Target, a PAS domain-containing protein from Dongia (possibly one domain of it): MDDLDEHTSITVPTNGNMAGLGDLSALLSMWQERCDADRLPARASFDPLDMRTFLGRIVMFDVLTDPLRFRFRLVGTDWVKQFGFDPTNTFVEDFPRVQSRSFIQKILTRSVTERVPLMVRRSVIINSEYFRYGMLLLPLASDGQKVDVILIGFDFSNS

Starting design, an 82-residue minibinder: MSIVDFFKGKRIEYPPDLSDEELIEVLKVQVRWFADDPSLGKVEVRKEGDRLIVTFKEAPDLELRFRIVRSEDELYLELEEQ

Predicted starting complex, target first:
């Protein structure tokens, strides 16, 4: 399955700079409220009911180590509708679209190592059509330190 | 913590105006969100009378049964003991 990366921008959103997040700013705020000093929030500190307006646009990855691998833990129904398949319980290295596979691997790795929110705006060409989306990546850590889950909110409003 | 341990003995509250379809979708996500076992895979939820039945595609021997309690002012689920 072939795709072509047309444009990608990556920023680190902060309390003072939430520009370009749209309604994902609410998700960022939820994450920020659950941080404690330099500790990342645990997955268990969130309840999906509190984010029910986002649930279709949520994706969650498990982070495995030795070697570093990322597995789709949870994939929202709007994501499945937009991308046309359900990758739940599969690994990123098996993602069918080559350029997206490379990008996803890189950005998830960056989320693990930098331990800060990342906001991505990306445009790809699939079957001669533009597909544009946003991703807010939020690292989670059950022990507050080692990222073991990455929570992602998607924005499909510019598609 | 196992998904059974997370729900056991709890009253899981929801806005009372959620439709059955909305309740099913939130519960699907809650189950996968809190489950620590990645081998469970995709979650399915169906309604049978006043029960929601949760099954797992990759763990067919595991079933969670929730009683739906709905009134004008309340909506909550309770996991039934095995």
């Amino acid at each position: 399955m072939d795709d072509l990366d047309e444009h990608t921008s990556i920023t680190v959103p902060t309390n003072g700079n939430m520009a370009g997040l749209g309604d994902l700013s609410a998700l960022l705020s939820m994450w920020q409220e659950r941080c404690d000093a330099d500790r990342l929030p645990a997955r268990a500190s969130f309840d999906p009911l509190d984010m029910r307006t986002f649930l279709g646009r949520i994706v969650m990855f498990d982070v495995l180590t030795d070697p570093l691998r990322f597995r789709f833990r949870l994939v929202g129904t709007d994501w499945v509708k937009q991308f046309g398949f359900d990758p739940t319980n599969t690994f990123v290295e098996d993602f069918p679209r080559v350029q997206s596979r490379s990008f996803i691997q890189k950005i998830l790795t960056r989320s693990v190592t930098e331990r800060v929110p990342l906001m991505v705006r990306r445009s790809v060409i699939i079957n001669s059509e533009y597909f544009r989306y946003g991703m807010l990546l939020l690292p989670l850590a059950s022990d507050g330190q080692k990222v073991d889950v990455i929570l992602i909110g998607f924005d499909f409003s510019n598609s | 913590m196992s998904i059974v341990d997370f729900f056991k003995g709890k009253r899981i509250e929801y806005p009372p105006d959620l439709s059955d379809e909305e309740l099913i979708e939130v519960l699907k996500v809650q189950v996968r969100w809190f489950a620590d076992d990645p081998s469970l895979g995709k979650v399915e939820v169906r309604k049978e009378g006043d029960r929601l039945i949760v099954t797992f595609k990759e763990a067919p021997d595991l079933e969670l049964r929730f009683r739906i309690v709905r009134s004008e002012d309340e909506l909550y689920l309770e996991l039934e003991e095995q």

The site combined a nonpolar surface, including the target's helical Pro48, Leu49 and Leu55, with polar residues such as Arg43, Arg73 and Asn89. The binder's second helix lay against it, presenting Val26, Val29, Gln30, Arg32, Trp33 and Phe34, and the following loop ran past both target arginines. All structures were generated by a model and the binding effects were predicted from them, so nothing here was measured.

## Round 1: V26L/V29F/G41I

Predicted affinity with V26L/V29F/G41I was lower than for the starting design, which remained the baseline. Binder Leu26 still touched target Leu49, Phe29 reached further to target Ile58 and Leu74, and Ile41 settled against target Arg73 and Asn89. Several contacts elsewhere disappeared, so the added bulk may have shifted the helix.

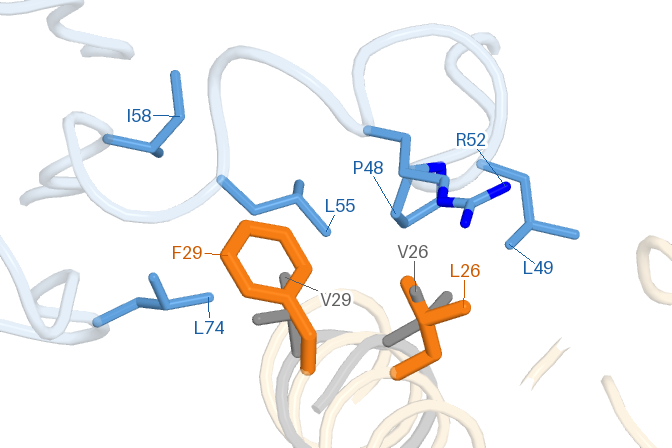
V29F and V26L near target Pro48, Leu49 and Leu55, with old side chains gray, new ones orange and target residues blue. The close-ups each come from a single predicted structure, whose polar contacts are dashed; the discussion ignores those that don't recur across predictions.

## Round 2: V29I/Q30R/R32H

V29I/Q30R/R32H lowered predicted affinity and was dropped. Binder Arg30 turned a hydrogen bond with target Asp47 into a salt bridge, and His32 removed a like-charge pairing with target Arg73. Both looked favorable, but binder Ile29 traded target Leu55 for Leu74, and binder Trp33 lost target Pro48. The disturbed packing may have outweighed the better charge match.

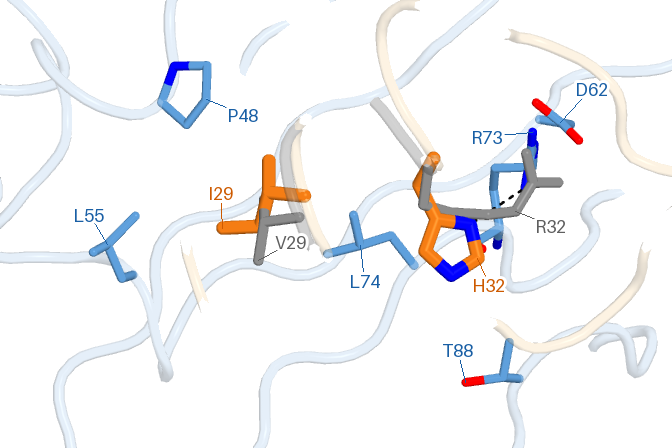
R32H and V29I near target Pro48, Leu55, Arg73 and Leu74.

## Round 3: A35T

A35T left predicted affinity essentially unchanged, and the baseline stood. This binder loop residue hydrogen-bonded to target Arg73 through its backbone, which threonine did just as alanine had.

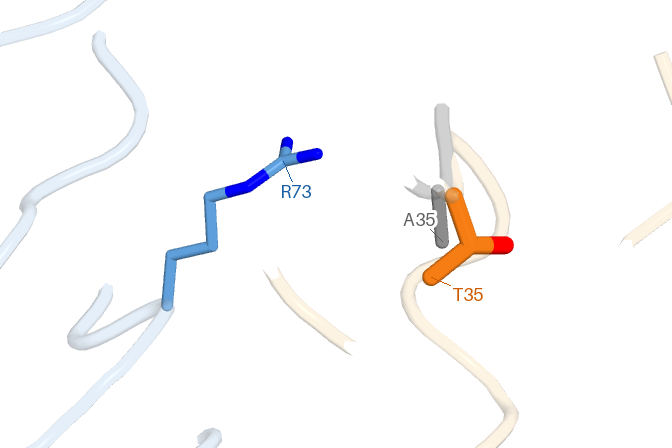
A35T beside target Arg73.

## Round 4: V29I/F34T/D36E

With V29I/F34T/D36E, predicted affinity was much lower, and the set was discarded. Binder Ile29 added target Leu74, and Glu36 preserved the salt bridge to target Arg43. Thr34 gave up phenylalanine's contacts with target Asp47 and Pro48. Threonine's branched side chain also suits helices poorly, a possible cost that was not tested separately.

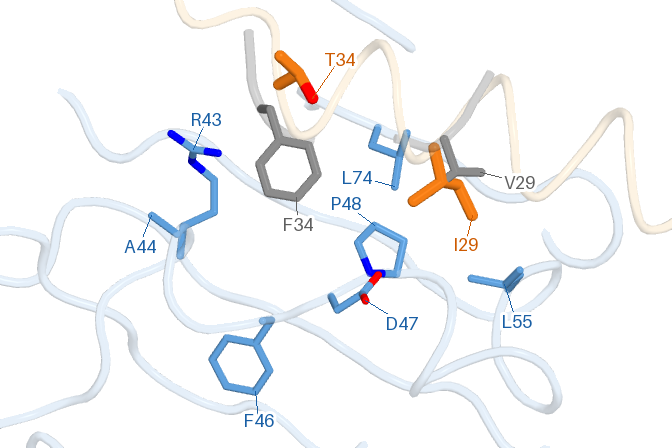
V29I and F34T near target Arg43, Asp47, Pro48 and Leu74.

## Round 5: I12L/R32Q

Predicted affinity was about the same after I12L/R32Q, so neither replacement was kept. Binder position 12, in the first strand, had no lasting target contact in either form. Gln32 still touched target Leu74 and removed the positive charge beside target Arg73, but lost packing and a hydrogen bond with that arginine. These effects may have cancelled.

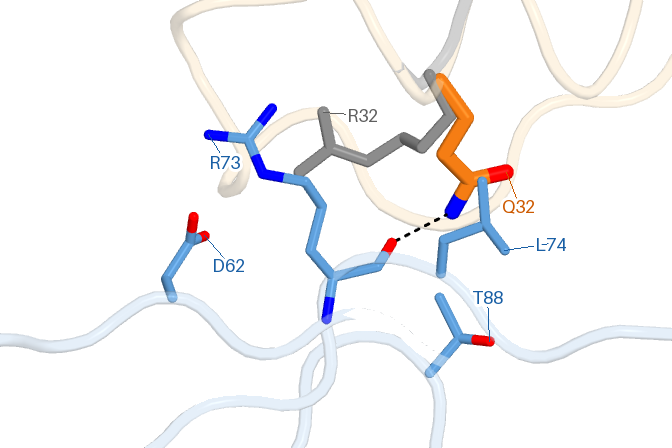
R32Q near target Arg73 and Leu74.

## Round 6: G41L

G41L gave higher predicted affinity and became the baseline. The binder's loop glycine had only grazed target Thr88 and Asn89, whereas leucine rested against target Arg73 and Asn89, and binder Lys42 now met target Thr88. Arginine's stem offers nonpolar surface, and covering it probably helped, even though binder Gln30 and Arg32 each lost a hydrogen bond.

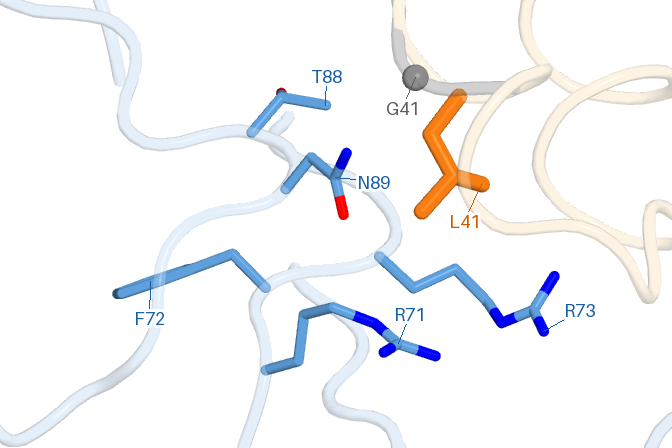
G41L near target Arg73, Thr88 and Asn89.

## Round 7: L18I/A35W/E58P

L18I/A35W/E58P made predicted affinity much lower and was set aside. Binder Ile18 drew away from target Arg52, Trp35 added nothing to the existing backbone bond, and Pro58 lost glutamate's hydrogen bond to target Asn89. Binder Leu41 and Lys42 also came off target Arg73 and Thr88, suggesting a displaced loop.

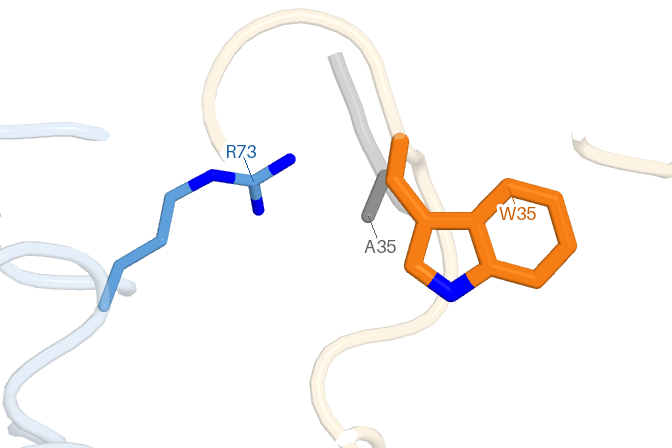
A35W beside target Arg73.

## Round 8: W33Q

Predicted affinity was much lower with W33Q alone, leaving the baseline in place. The binder's tryptophan had filled a pocket formed by target Arg43, Phe46, Pro48, Met51, Met60 and Leu151. Glutamine hydrogen-bonded to the backbone of target Arg43 and Phe46 but no longer reached the methionines or Leu151. Polar bonds apparently could not replace the burial of a large ring.

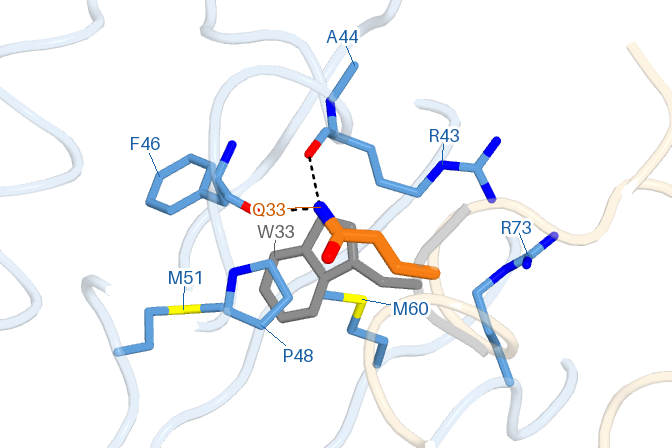
W33Q among target Arg43, Phe46, Pro48, Met51 and Met60.

## Round 9: L18V/A35T

The pair L18V/A35T raised predicted affinity and was carried forward. Binder Thr35 kept the backbone bond to target Arg73. Val18, in a binder loop, made less contact with target Arg52 than leucine had, while binder Glu22 gained a salt bridge to that arginine. A similar exchange had occurred in round 7, so it was no guarantee of improvement. The earlier neutrality of A35T pointed toward L18V, although the baseline had since changed.

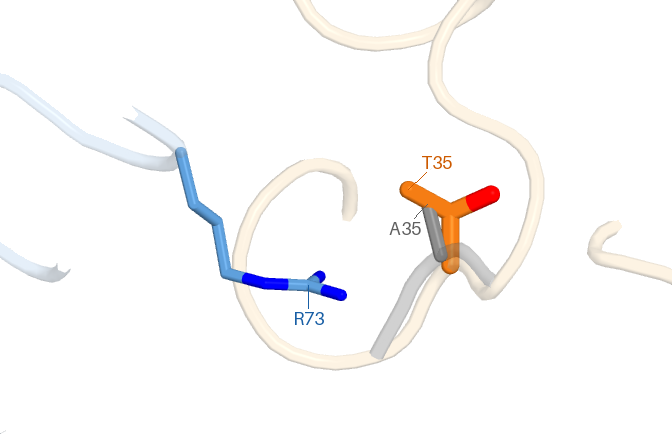
A35T next to target Arg73.

## Round 10: R32Q/F34N/V69Y

Predicted affinity was higher with R32Q/F34N/V69Y, which became the baseline. Binder Gln32 retained arginine's backbone bond to target Arg73 and its contact with Leu74, without the positive charge. Asn34 gave up phenylalanine's contacts with target Arg43 and Pro48, and Tyr69, in the fourth strand, stayed clear of the target. Binder Val26 and Gln30 gained target Leu55 and Pro48, respectively. The helix may have seated better, but no single replacement could be credited.

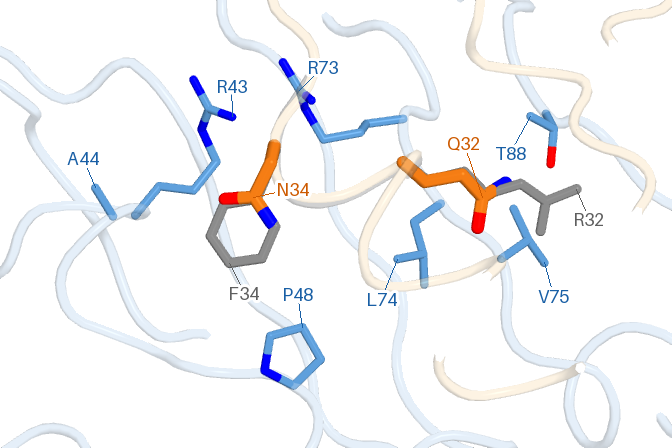
R32Q and F34N near target Arg43, Pro48, Arg73 and Leu74.

## Round 11: Q32V/T35N/L41E

Q32V/T35N/L41E brought much lower predicted affinity and was not kept. Binder Val32 lost the backbone bond to target Arg73, while Asn35 retained its own. Glu41 stopped packing against that arginine and formed no salt bridge despite its opposite charge. Binder Pro38 and Lys42 lost contacts too, consistent with a loosened loop.

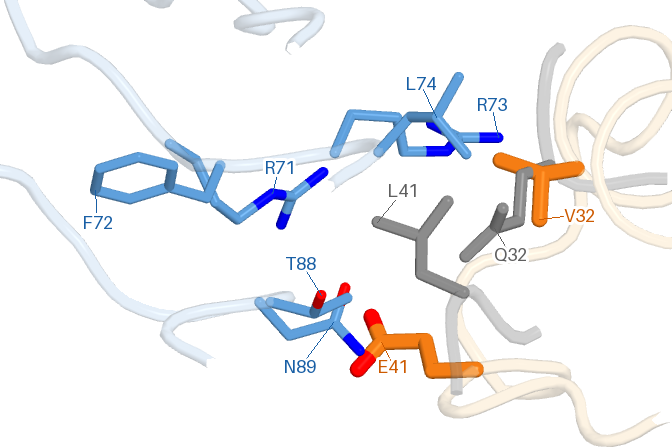
L41E and Q32V near target Arg73, Leu74 and Asn89.

## Round 12: Q30N/Q32H/N34Q

After Q30N/Q32H/N34Q, predicted affinity was much lower, and the baseline held. The shorter binder Asn30 hardly reached target Pro48, while His32 and Gln34 behaved like their predecessors. Binder Trp33 lost target Leu151, and binder Asp17 lost its salt bridge to target Arg52. These modest changes did not clearly explain so large a drop.

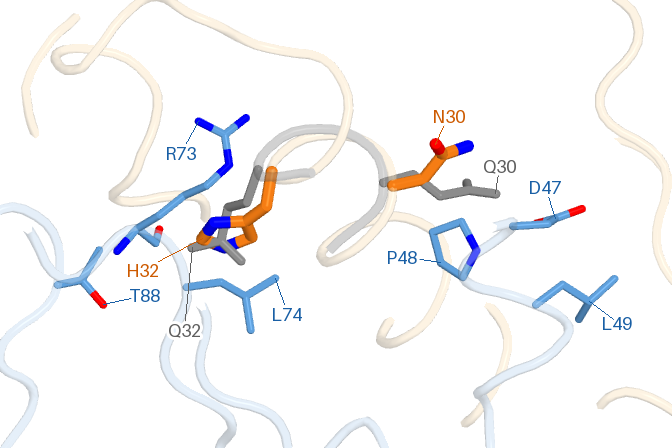
Q32H and Q30N near target Pro48, Arg73 and Leu74.

## Round 13: P15D/W33R/L41F

For P15D/W33R/L41F, predicted affinity was much lower, so all three were dropped. Binder Asp15 lost proline's contact with target Leu49, while Phe41 kept leucine's partners. Arg33 retained target Pro48 and bonded to the backbone of target Ala44 but left most of the nonpolar pocket empty. Given round 8, losing the tryptophan was the likeliest cause.

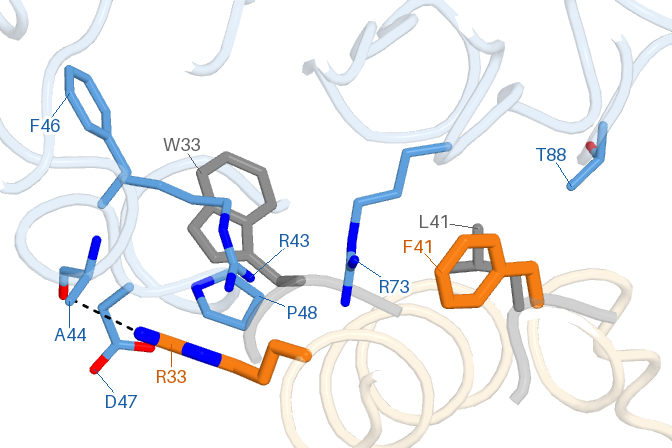
W33R and L41F near target Arg43, Ala44, Pro48 and Arg73.

## Round 14: V26W/W33Y

V26W/W33Y resulted in lower predicted affinity and was rejected. Binder Tyr33 still touched target Arg43, Pro48 and Met60 but missed Phe46, Met51 and Leu151, suggesting that its smaller ring underfilled the pocket. Binder Trp26 spread onto target Pro48 and Arg52, while binder Val29 and Gln30 came off Pro48, perhaps crowded away.

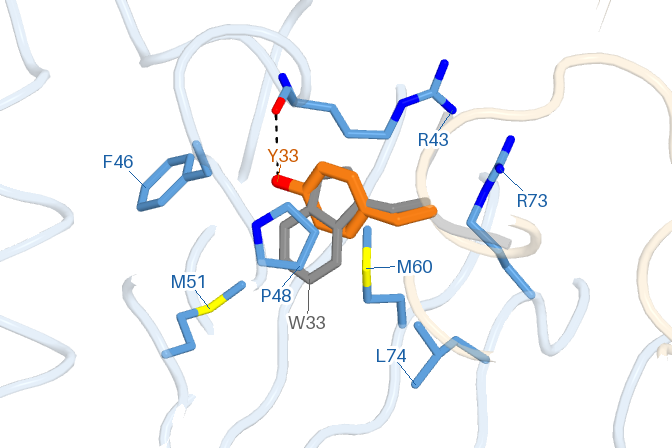
W33Y among target Arg43, Phe46, Pro48, Met51 and Met60.

## Round 15: N34Q/L41S

Predicted affinity was much lower for N34Q/L41S, and the baseline was retained. Binder Gln34 remained peripheral, and the small, polar Ser41 only brushed target Arg73 and Asn89. A new salt bridge from binder Asp36 to target Arg73 did not compensate. Lost leucine packing was a plausible cause, although N34Q had also featured in the large drop of round 12.

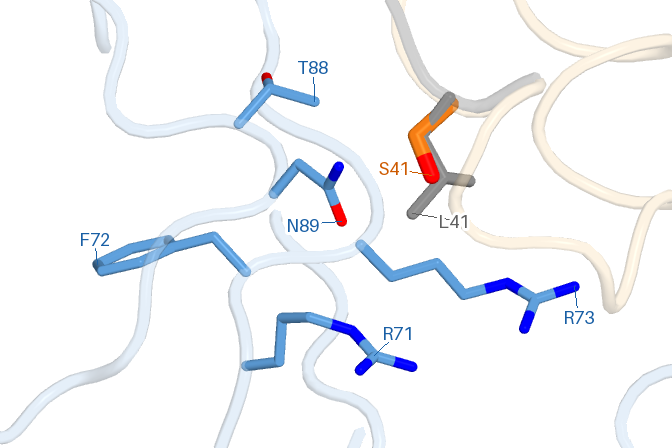
L41S near target Arg73, Thr88 and Asn89.

## Round 16: V26Y/D36S/K42H

V26Y/D36S/K42H yielded lower predicted affinity and was not adopted. Binder Ser36 lost the salt bridge to target Arg43, while His42 added a hydrogen bond to the backbone of target Thr88. Tyr26 reached target Arg52, but binder Pro15 and Gln30 lost their packing, as they had alongside Trp26. Either crowding or the missing charge could have contributed.

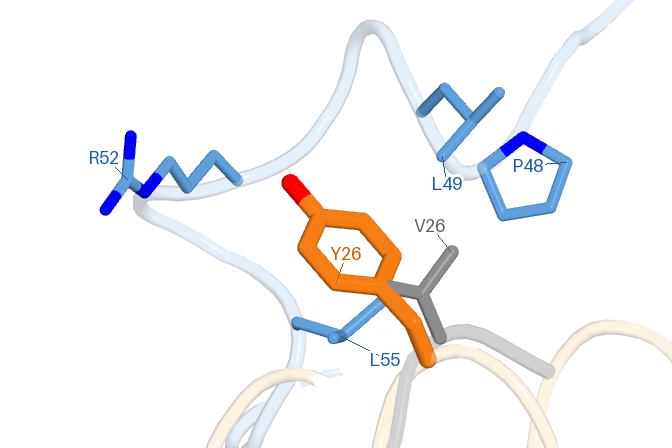
V26Y near target Pro48, Leu49, Arg52 and Leu55.

## Round 17: P15R/N34Y/L41V

With P15R/N34Y/L41V, predicted affinity was lower, and the baseline stayed. Binder Arg15 lost target Leu49 and placed a positive charge near target Arg52, while the shorter Val41 touched target Thr88 and Asn89 but missed Arg73. Those changes probably outweighed binder Tyr34's new contact with target Pro48 and hydrogen bond to the backbone of target Phe46.

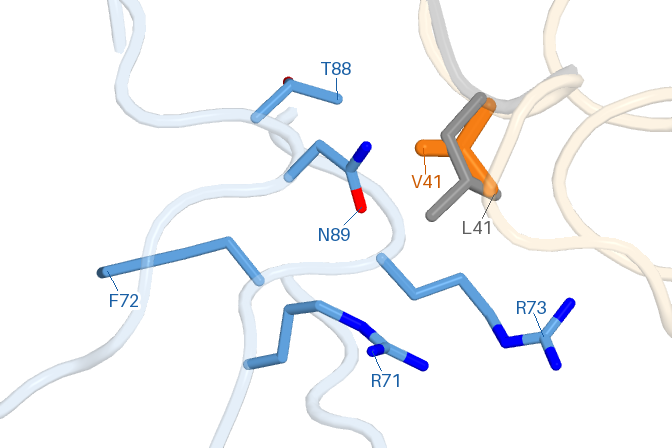
L41V near target Arg73, Thr88 and Asn89.

## The final design

The best design was the baseline from round 10. It carried L18V/R32Q/F34N/A35T/G41L/V69Y, had a confidently modelled interface, and showed much higher predicted affinity than the start.

Final sequence: MSIVDFFKGKRIEYPPDVSDEELIEVLKVQVQWNTDDPSLLKVEVRKEGDRLIVTFKEAPDLELRFRIYRSEDELYLELEEQ

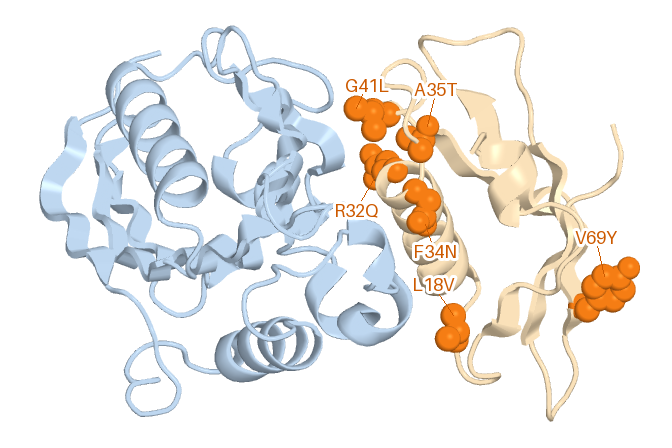
The whole final complex, with the target pale blue, the binder pale orange and side chains that differ from the start as orange spheres.

Above all, the predictions favored tryptophan at binder position 33, filling the pocket lined by target Phe46, Pro48, Met51, Met60 and Leu151. Every design that replaced it fared worse. They also favored leucine at binder position 41, against target Arg73 and Asn89, the only replacement to raise predicted affinity on its own. Other residues there appeared only in combinations, none of which improved on its baseline.

On the target's Pro48, Leu49 and Leu55 surface, the preferred designs kept compact nonpolar side chains: binder Pro15, Val26 and Val29. Around the edge, they placed binder Asp36 and Asp17 opposite target Arg43 and Arg52, held target Arg73 through the backbone of binder Gln32 and Thr35, and bonded binder Glu58 to target Asn89. Binder position 34 did not need an aromatic ring. These preferences were less certain because they came mostly from grouped replacements.

The predictions argued against polar or smaller residues in the tryptophan pocket and, more tentatively, against extra bulk at binder positions 26 and 29, charge at 15, and small or charged residues at 41. New hydrogen bonds and salt bridges repeatedly failed to rescue designs that had lost nonpolar packing.